# Replacements in a minibinder against a Flavobacterium lipocalin-like domain-containing protein

The starting design was a 65-residue minibinder with an N-terminal loop and three helices. The helices gripped a largely hydrophobic helical stretch near the target's N-terminus, while the loop lay across the target's strands. All structures and binding outcomes here were computed, and no binder was made or tested.

Target sequence: MKFVKTASKLVQITNLKNSVMKKVKILAMAILAISFGACSSDDDSSNNNMGSIAGRYNLTEFNTGAATDFNQDGTASTNQMDESSCYDARRIDFNSDNTFTYDMDYILIDTSTGVAVCADNTVSGTWTATNSVITATYEQENGTEVTLNFVRSNNGRTLTQTTTLTTYPDRNSEGVAYNRVGSVTTVFTKQ

Starting binder: NSFFPDFPPTNDPAARVLQEVVRFLVENGPGNVSAEELERFVMERLDGLSEDEIREFLRLLDEAV

Predicted starting complex, target first:
């Protein structure tokens, strides 16, 4: 009985992993096709009159690919700051010594229960800038280096970061919280 | 800057693996990664996940494609 149950579990996990690899290969082809079908480049443009980079930038928009009614008030919004106060303290400090601190306040979902709470994660690292783009680099606890890119606009007062393929919080028709796949654009405004 | 790899924080293990796989493909270029390299990269990241987390990752992949 135990041996048969253990062997059935191993087959189920193996089948899951095979299904994962099938979809990952399709994902790889989709990313490749986007690369060939889009003429996309970063131009080095002069950003004269943008002013100093150093300062505190507060999150002012958290824009999701699809509208969500995460606060369940009957009104969906593509700006999740309309749907949750969990983002209200998200901010980036770029220091003149080329260090930065990013308080990444977010919605934490326990996907097994569908319960959501406010959480934060503070990261620190270094930044550089070329033209109108700030490049910030930090190290995750597992040693992985992460690079973030912020586009400066509005005379240096606005930073925009877009991730085309990521997850954001949503709720199903029963009010259960889950991670939805799509794009996220964050907008920060200099204090 | 839609092709810059941005990885906002997440504590959801399946969402984190999705972000890591997308970053790996974008940074290296999908045509520069062999099927064997891709499989190894993905399987290493699944080894730490429960069955429920792998099912969640598969659900995320289904949404992404």
């Amino acid at each position: 009985m135990k041996f048969v149950k253990t062997a059935s579990k191993l087959v189920q996990i193996t089948n899951l992993k095979n299904s994962v690899m099938k979809k990952v290969k399709i994902l790889a082809m989709a990313i490749l096709a986007i690369s060939f079908g889009a003429c996309s480049s970063d131009d080095d443009s002069s950003n004269n009159n943008m002013g100093s980079i150093a300062g505190r930038y507060n999150l002012t928009e958290f824009n999701t690919g699809a509208a969500t009614d995460f606060n369940q008030d009957g009104t969906a919004s593509t700006n999740q700051m309309d749907e949750s106060s969990c983002y209200d303290a998200r901010r980036i400090d770029f220091n003149s010594d080329n260090t930065f601190t990013y308080d990444m306040d977010y919605i934490l979902i326990d996907t097994s229960t569908g319960v959501a709470v406010c959480a934060d994660n503070t990261v620190s690292g270094t930044w550089t800038a070329t033209n109108s783009v700030i490049t910030a680099t930090y190290e995750q606890e597992n040693g992985t280096e992460v690079t973030l890119n912020f586009v400066r606009s509005n005379n240096g007062r606005t930073l925009t970061q877009t991730t085309t393929l990521t997850t954001y919080p949503d709720r199903n028709s029963e009010g259960v919280a889950y991670n939805r796949v799509g794009s996220v654009t964050t907008v920060f405004t200099k204090q | 800057n839609s092709f810059f790899p941005d990885f906002p924080p997440t504590n959801d293990p399946a969402a984190r693996v999705l972000q890591e796989v997308v970053r790996f493909l974008v940074e290296n270029g999908p045509g520069n990664v062999s099927a064997e390299e891709l499989e190894r990269f993905v399987m290493e990241r699944l080894d730490g996940l429960s069955e429920d987390e792998i099912r969640e990752f598969l659900r995320l992949l289904d949404e992404a494609v």

Each step was built on, and compared with, the incumbent, meaning the best design so far.

## Step 1: N11K

Binder Asn11, in the loop, rested on target Leu108. N11K was predicted to be a neutral change. Lysine kept that contact, apparently gaining nothing from its charge, and the starting design stayed.

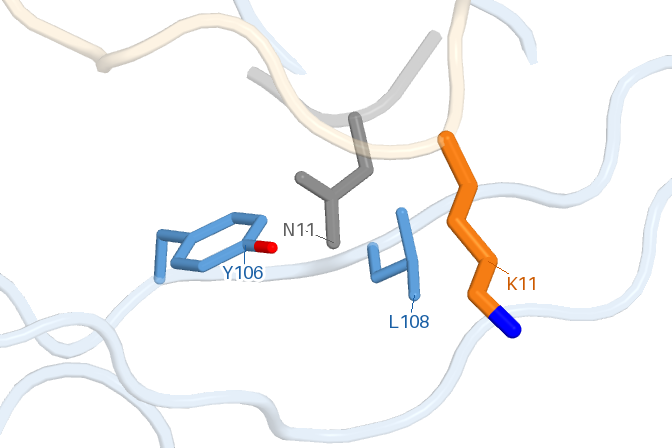
N11K beside target Tyr106 and Leu108, with the old side chain gray, the new one orange and target residues blue. Here and below, any dashes link polar atoms that lie close in one sampled model; the discussion ignores those that don't recur across predictions.

## Step 2: P9I/L25M

Loop residue Pro9 touched target Met104 and Asn121, and Leu25 in helix 1 touched target Ala28 and Ile31. The variant lost predicted affinity. Ile9 exchanged Asn121 for a backbone hydrogen bond to target Tyr138, and Met25 added target Leu27. Losing proline's rigidity may have outweighed these gains, though neither replacement was tried alone.

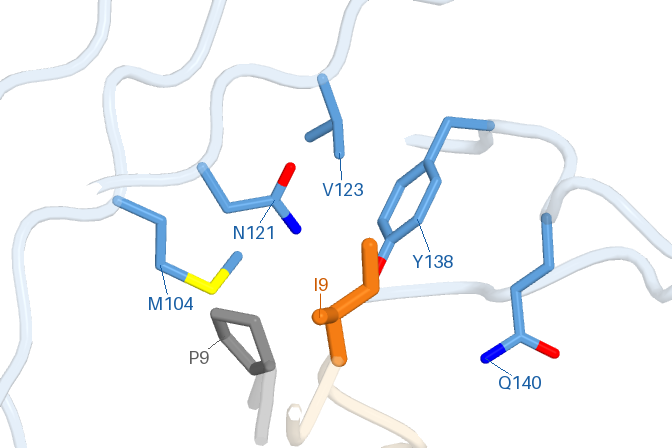
P9I with target Met104, Asn121 and Tyr138.

## Step 3: N1H/Q19F/L58E/E63D

Asn1 grazed target Thr162, and Gln19 in helix 1 had no steady partner. In helix 3, Leu58 lay against target Ser19, Val20 and Lys23, while Glu63 hydrogen-bonded to the backbone of target Val181. Together, the replacements sharply reduced modelled binding.

His1 packed against Thr162, and Phe19 brushed target Thr167. Glu58 gained a hydrogen bond to Ser19 and a salt bridge to Lys23, while the shorter Asp63 lost its hydrogen bond. Stripping water from a carboxylate beside Val20 may have cost more than the new bonds repaid.

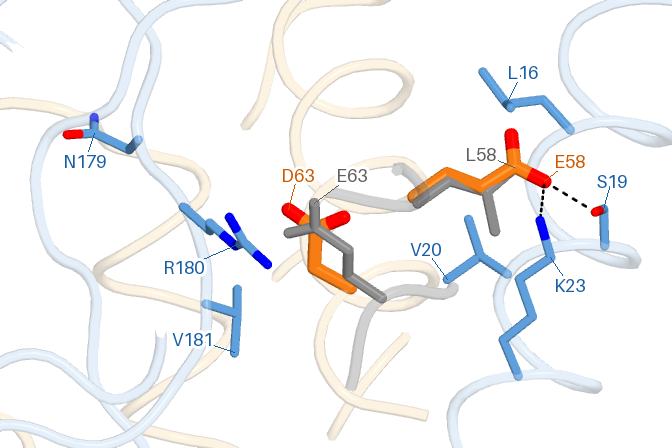
L58E and E63D with target Ser19, Val20, Lys23 and Val181.

## Step 4: F57W

Phe57 in helix 3 sat on target Val20. With F57W, computed binding diminished. Tryptophan kept that contact, but binder Leu46 lost it. Salt bridges from Asp47 and Glu51 to target Lys17 and Lys9 broke, although Glu39 formed one with Lys17. The larger ring probably disturbed the surrounding fit.

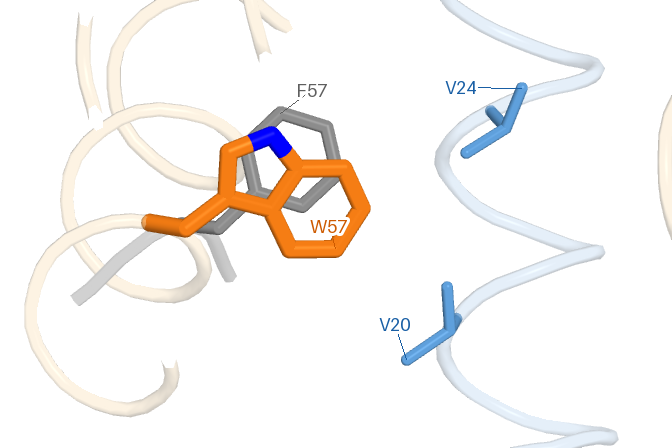
F57W beside target Val20 and Val24.

## Step 5: R16S

Arg16 in helix 1 formed a salt bridge with target Glu141. The variant was predicted to bind about as strongly as the incumbent, which stayed. Serine found no steady partner, suggesting that the bridge had contributed little.

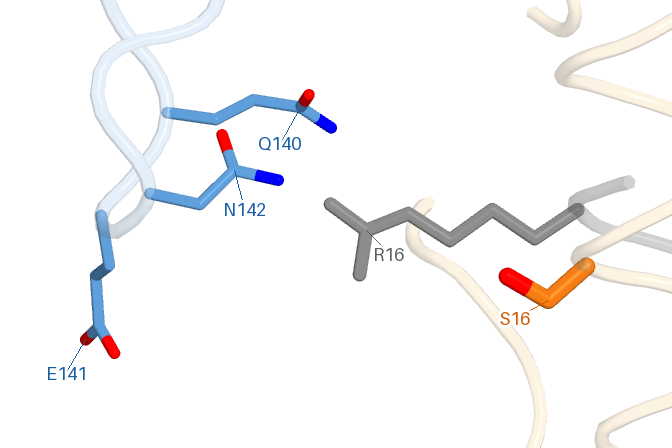
R16S near target Gln140, Glu141 and Asn142.

## Step 6: E39L/L58Q

Glu39 in helix 2 touched target Met21, and Leu58 covered target Ser19, Val20 and Lys23. The pair was strongly unfavorable for predicted binding. Leu39 kept Met21, but binder Met43 lost it. Gln58 hydrogen-bonded to Ser19 and stayed against Val20. As in step 3, a polar group may have suited this greasy spot poorly, but E39L could share the blame.

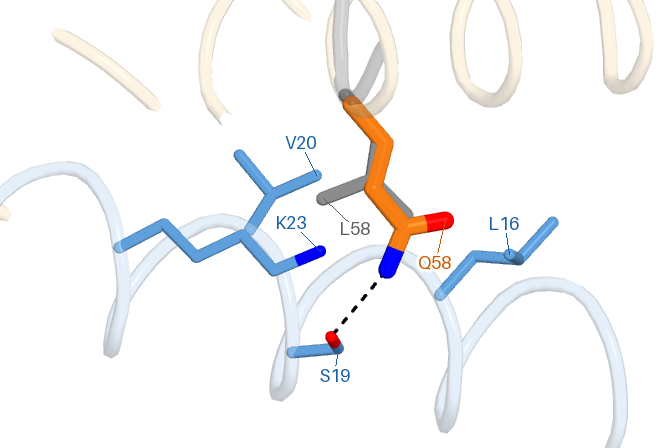
L58Q with target Leu16, Ser19, Val20 and Lys23.

## Step 7: L25W/A64I

Leu25 met target Ala28 and Ile31, and Ala64 in helix 3 met target Leu165. The prediction was a worse binder. Trp25 added target Leu32 and a hydrogen bond to Ala28's backbone, and Ile64 added target Val181, but binder Pro30 lost Ile31. The extra bulk may have crowded the interface.

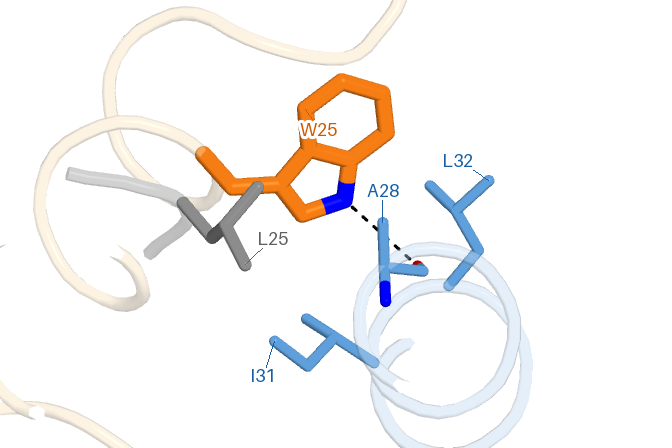
L25W against target Ala28, Ile31 and Leu32.

## Step 8: S2N/P30A

Ser2's backbone hydrogen-bonded to target Thr164, and Pro30, in the loop after helix 1, touched target Ile31 and Leu32. The variant roughly kept its predicted affinity and was not adopted. Asn2 had no lasting contact and Ala30 retained only Leu32, so the lost interactions seemed dispensable here.

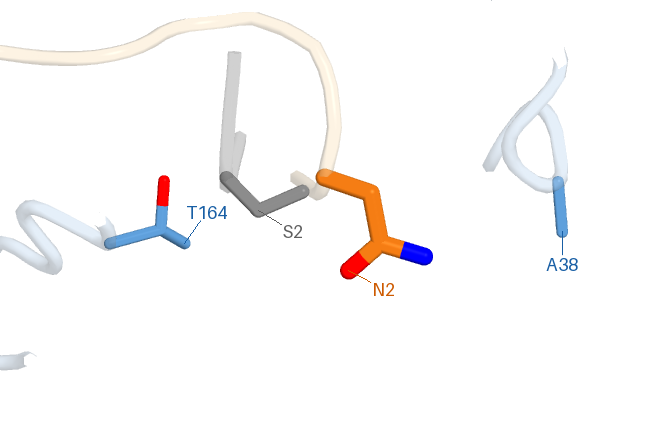
S2N near target Ala38 and Thr164.

## Step 9: F7Q

Phe7, in the N-terminal loop, only skimmed target Tyr138. F7Q improved computed binding and became the incumbent.

Gln7 hydrogen-bonded to target Thr166 and the backbone of Thr167. Binder Phe4 and Pro5 gained packing against target Thr166 and Thr163, and Pro9's backbone bonded to target Tyr106, although Asp6 lost its bond to Thr163. Trading an underused ring for an amide, which both donates and accepts hydrogen bonds, apparently helped reseat the loop.

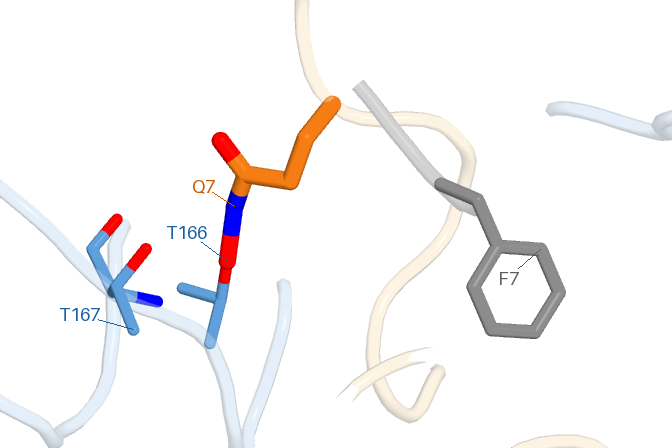
F7Q with target Thr166 and Thr167, the old binder laid onto the new pose.

## Step 10: S2N/N11K

Ser2 now hydrogen-bonded to the backbones of target Thr162 and Thr164, while Asn11 lightly touched target Leu108 through Thr111. Predicted binding diminished. Asn2 merely grazed target Asn149, Lys11 made only glancing contacts, and binder Phe4 lost packing against target Leu165 and Thr166. Both replacements had been tolerated earlier, so the reseated loop perhaps had more to lose.

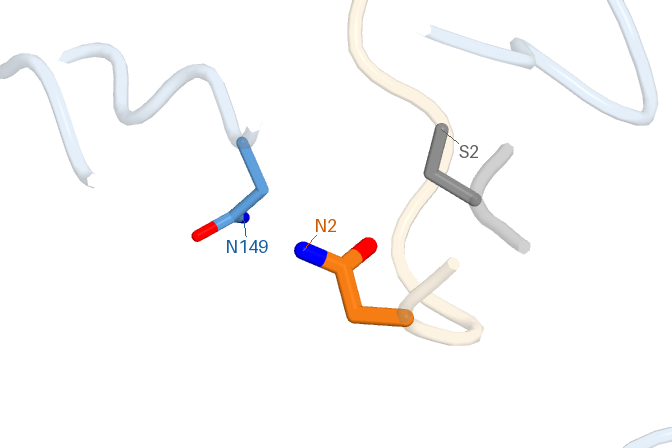
S2N near target Asn149, the old binder laid onto the new pose.

## Step 11: F4L/E39L

Phe4 paired backbone to backbone with target Leu165 and lay along Leu165 through Thr167. Glu39 touched target Met21. The variant was predicted to bind far less strongly than the incumbent. Leu4 traded its contacts for a backbone bond to target Thr163, and the Gln7 and Pro9 bonds to target Thr166 and Tyr106 disappeared. Leu39 added target Lys17 and Val20. Loop disruption was a plausible cause, though E39L had also featured in step 6.

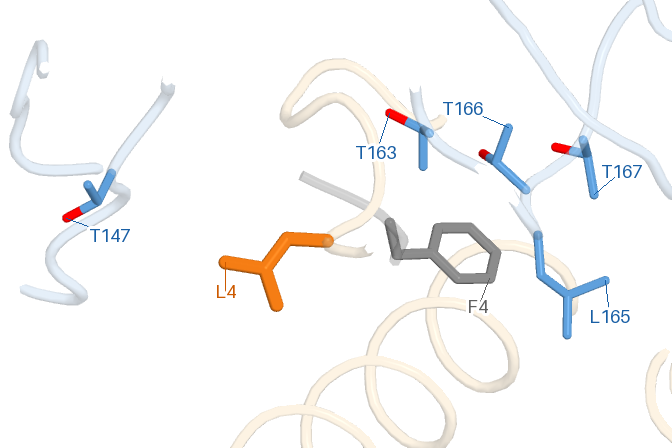
F4L with target Thr163, Leu165, Thr166 and Thr167.

## Step 12: N1Q/A15L

Asn1 scarcely reached target Thr162 and Thr164, and Ala15 in helix 1 brushed target Asn179. The pair was favorable for predicted binding and was carried forward. Gln1 packed against and hydrogen-bonded to Thr164, Leu15 settled on Asn179, and binder Arg23 bonded to target Glu145's backbone. Either longer side chain may have helped by closing a gap.

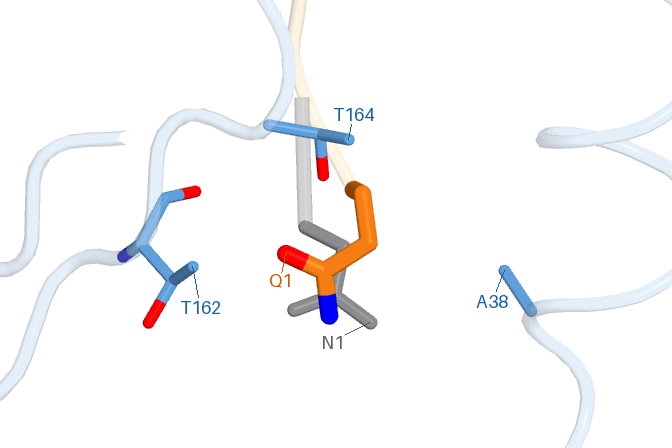
N1Q with target Ala38, Thr162 and Thr164.

## Step 13: Q1Y

Gln1 held target Thr164 through packing and a hydrogen bond. Q1Y was computed to be about neutral, so glutamine stayed. Tyrosine kept only the packing, and Arg23's new bond also vanished, suggesting that neither hydrogen bond was essential.

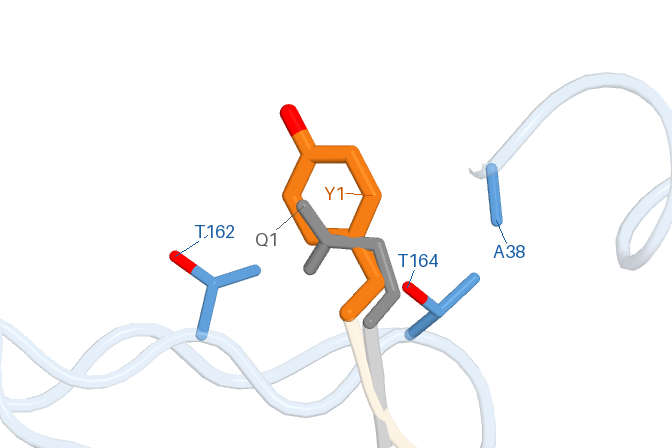
Q1Y with target Ala38, Thr162 and Thr164.

## Step 14: S2N/F4M/L60M/V65T

Ser2 bonded to target Thr162 and Thr164, and Phe4 engaged target Leu165 and Thr166. Leu60 in helix 3 touched target Val181, and terminal Val65 touched target Ile26 and Leu27. The variant gained predicted affinity and became the incumbent.

Asn2 kept the backbone pairing with Thr164 but not the Thr162 bond, and the other three preserved their predecessors' contacts. Binder Asp6 gained target Leu148 while losing links to target Arg90 and Tyr102. These contacts did not explain the improvement.

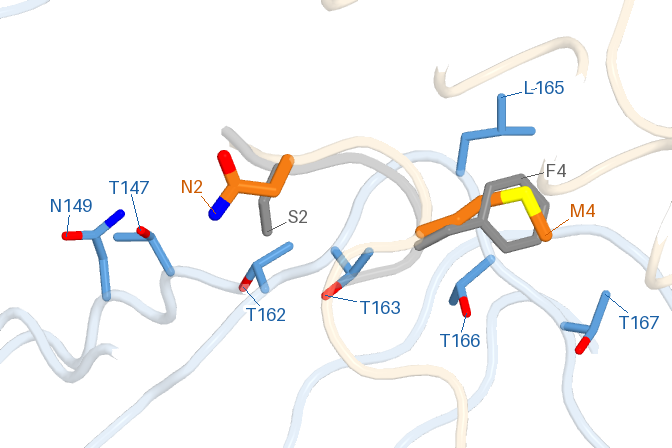
S2N and F4M near target Thr162, Leu165 and Thr166.

## Step 15: T10G/N11F/D12T/D47E

In the loop, Thr10 grazed target Leu108 and Asn179, Asn11's backbone bonded to target Thr111, and Asp12 engaged Thr111 and Asn179. Asp47 in helix 2 formed a salt bridge with target Lys17. The replacements greatly reduced modelled binding.

The pose shifted. Gly10's backbone bonded to target Thr167, Phe11 skimmed target Gln140, and Thr12 and Glu47 had no steady partners. Binder Asn2 lost target Thr164, and Phe3 lost target Ile31 and Ile34. Added flexibility and lost polar anchors may both have contributed.

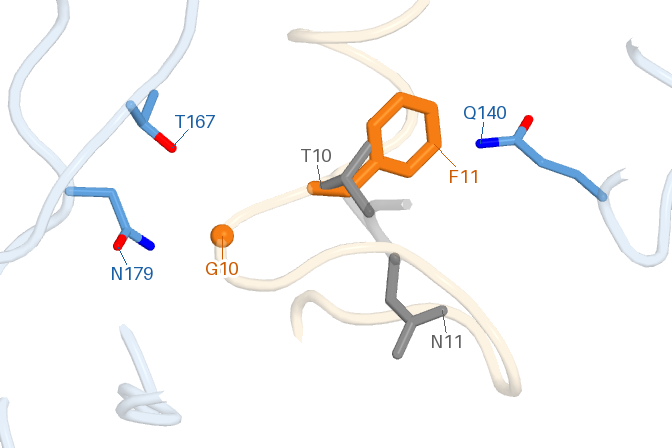
N11F and T10G near target Gln140, Thr167 and Asn179, the old binder laid onto the new pose.

## Step 16: M4Q/P9L/N11L/E63I

Met4, Pro9 and Asn11 made backbone hydrogen bonds to target Leu165, Tyr106 and Thr111, respectively, and Glu63 bonded to target Val181. Predicted binding fell steeply. The variant could not be placed reliably, leaving its contacts unknown. Altering several anchors at once may have been too much.

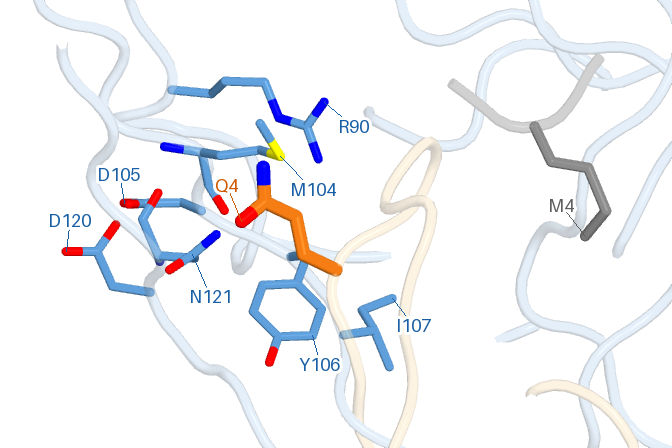
M4Q near target Met104, Tyr106 and Asn121, the variant laid onto the earlier design's pose.

## Final design: N1Q/S2N/F4M/F7Q/A15L/L60M/V65T

The best design combined steps 9, 12 and 14 and was predicted to bind far better than the start.

Final binder: QNFMPDQPPTNDPALRVLQEVVRFLVENGPGNVSAEELERFVMERLDGLSEDEIREFLRMLDEAT

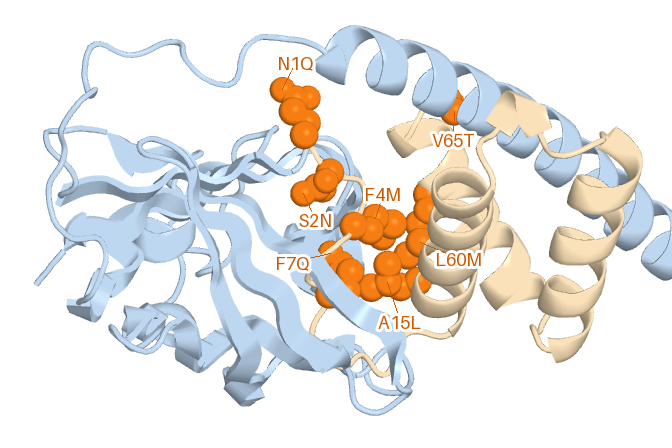
The final complex, with the target pale blue, the binder pale orange and side chains differing from the start as orange spheres.

## What this target wants

Along the target helix, the predictions favored nonpolar side chains of moderate bulk. Binder Val42, Leu46, Phe57, Leu58 and Leu61 surrounded target Val20 and Val24, while Phe3 and Leu25 covered target Ile31. Acidic Asp47, Glu51 and Asp62 paired with flanking target lysines.

Across the strands, they favored backbone pairing from binder positions 2 and 4 to target Thr164 and Leu165, with methionine or phenylalanine at 4. Hydrogen-bonding Gln7 was the only gain traced to one replacement. Leu15 on target Asn179, and Met60 and Glu63 on target Val181, extended the grip.

The predictions argued against tryptophan at 57. Less certainly, because these came in groups, they disfavored polar residues at 58, leucine at 4 or 39, extra bulk at 25 and 64, replacing Pro9 or Glu63, and rewriting positions 10 to 12. Added contacts alone were a poor guide to predicted affinity.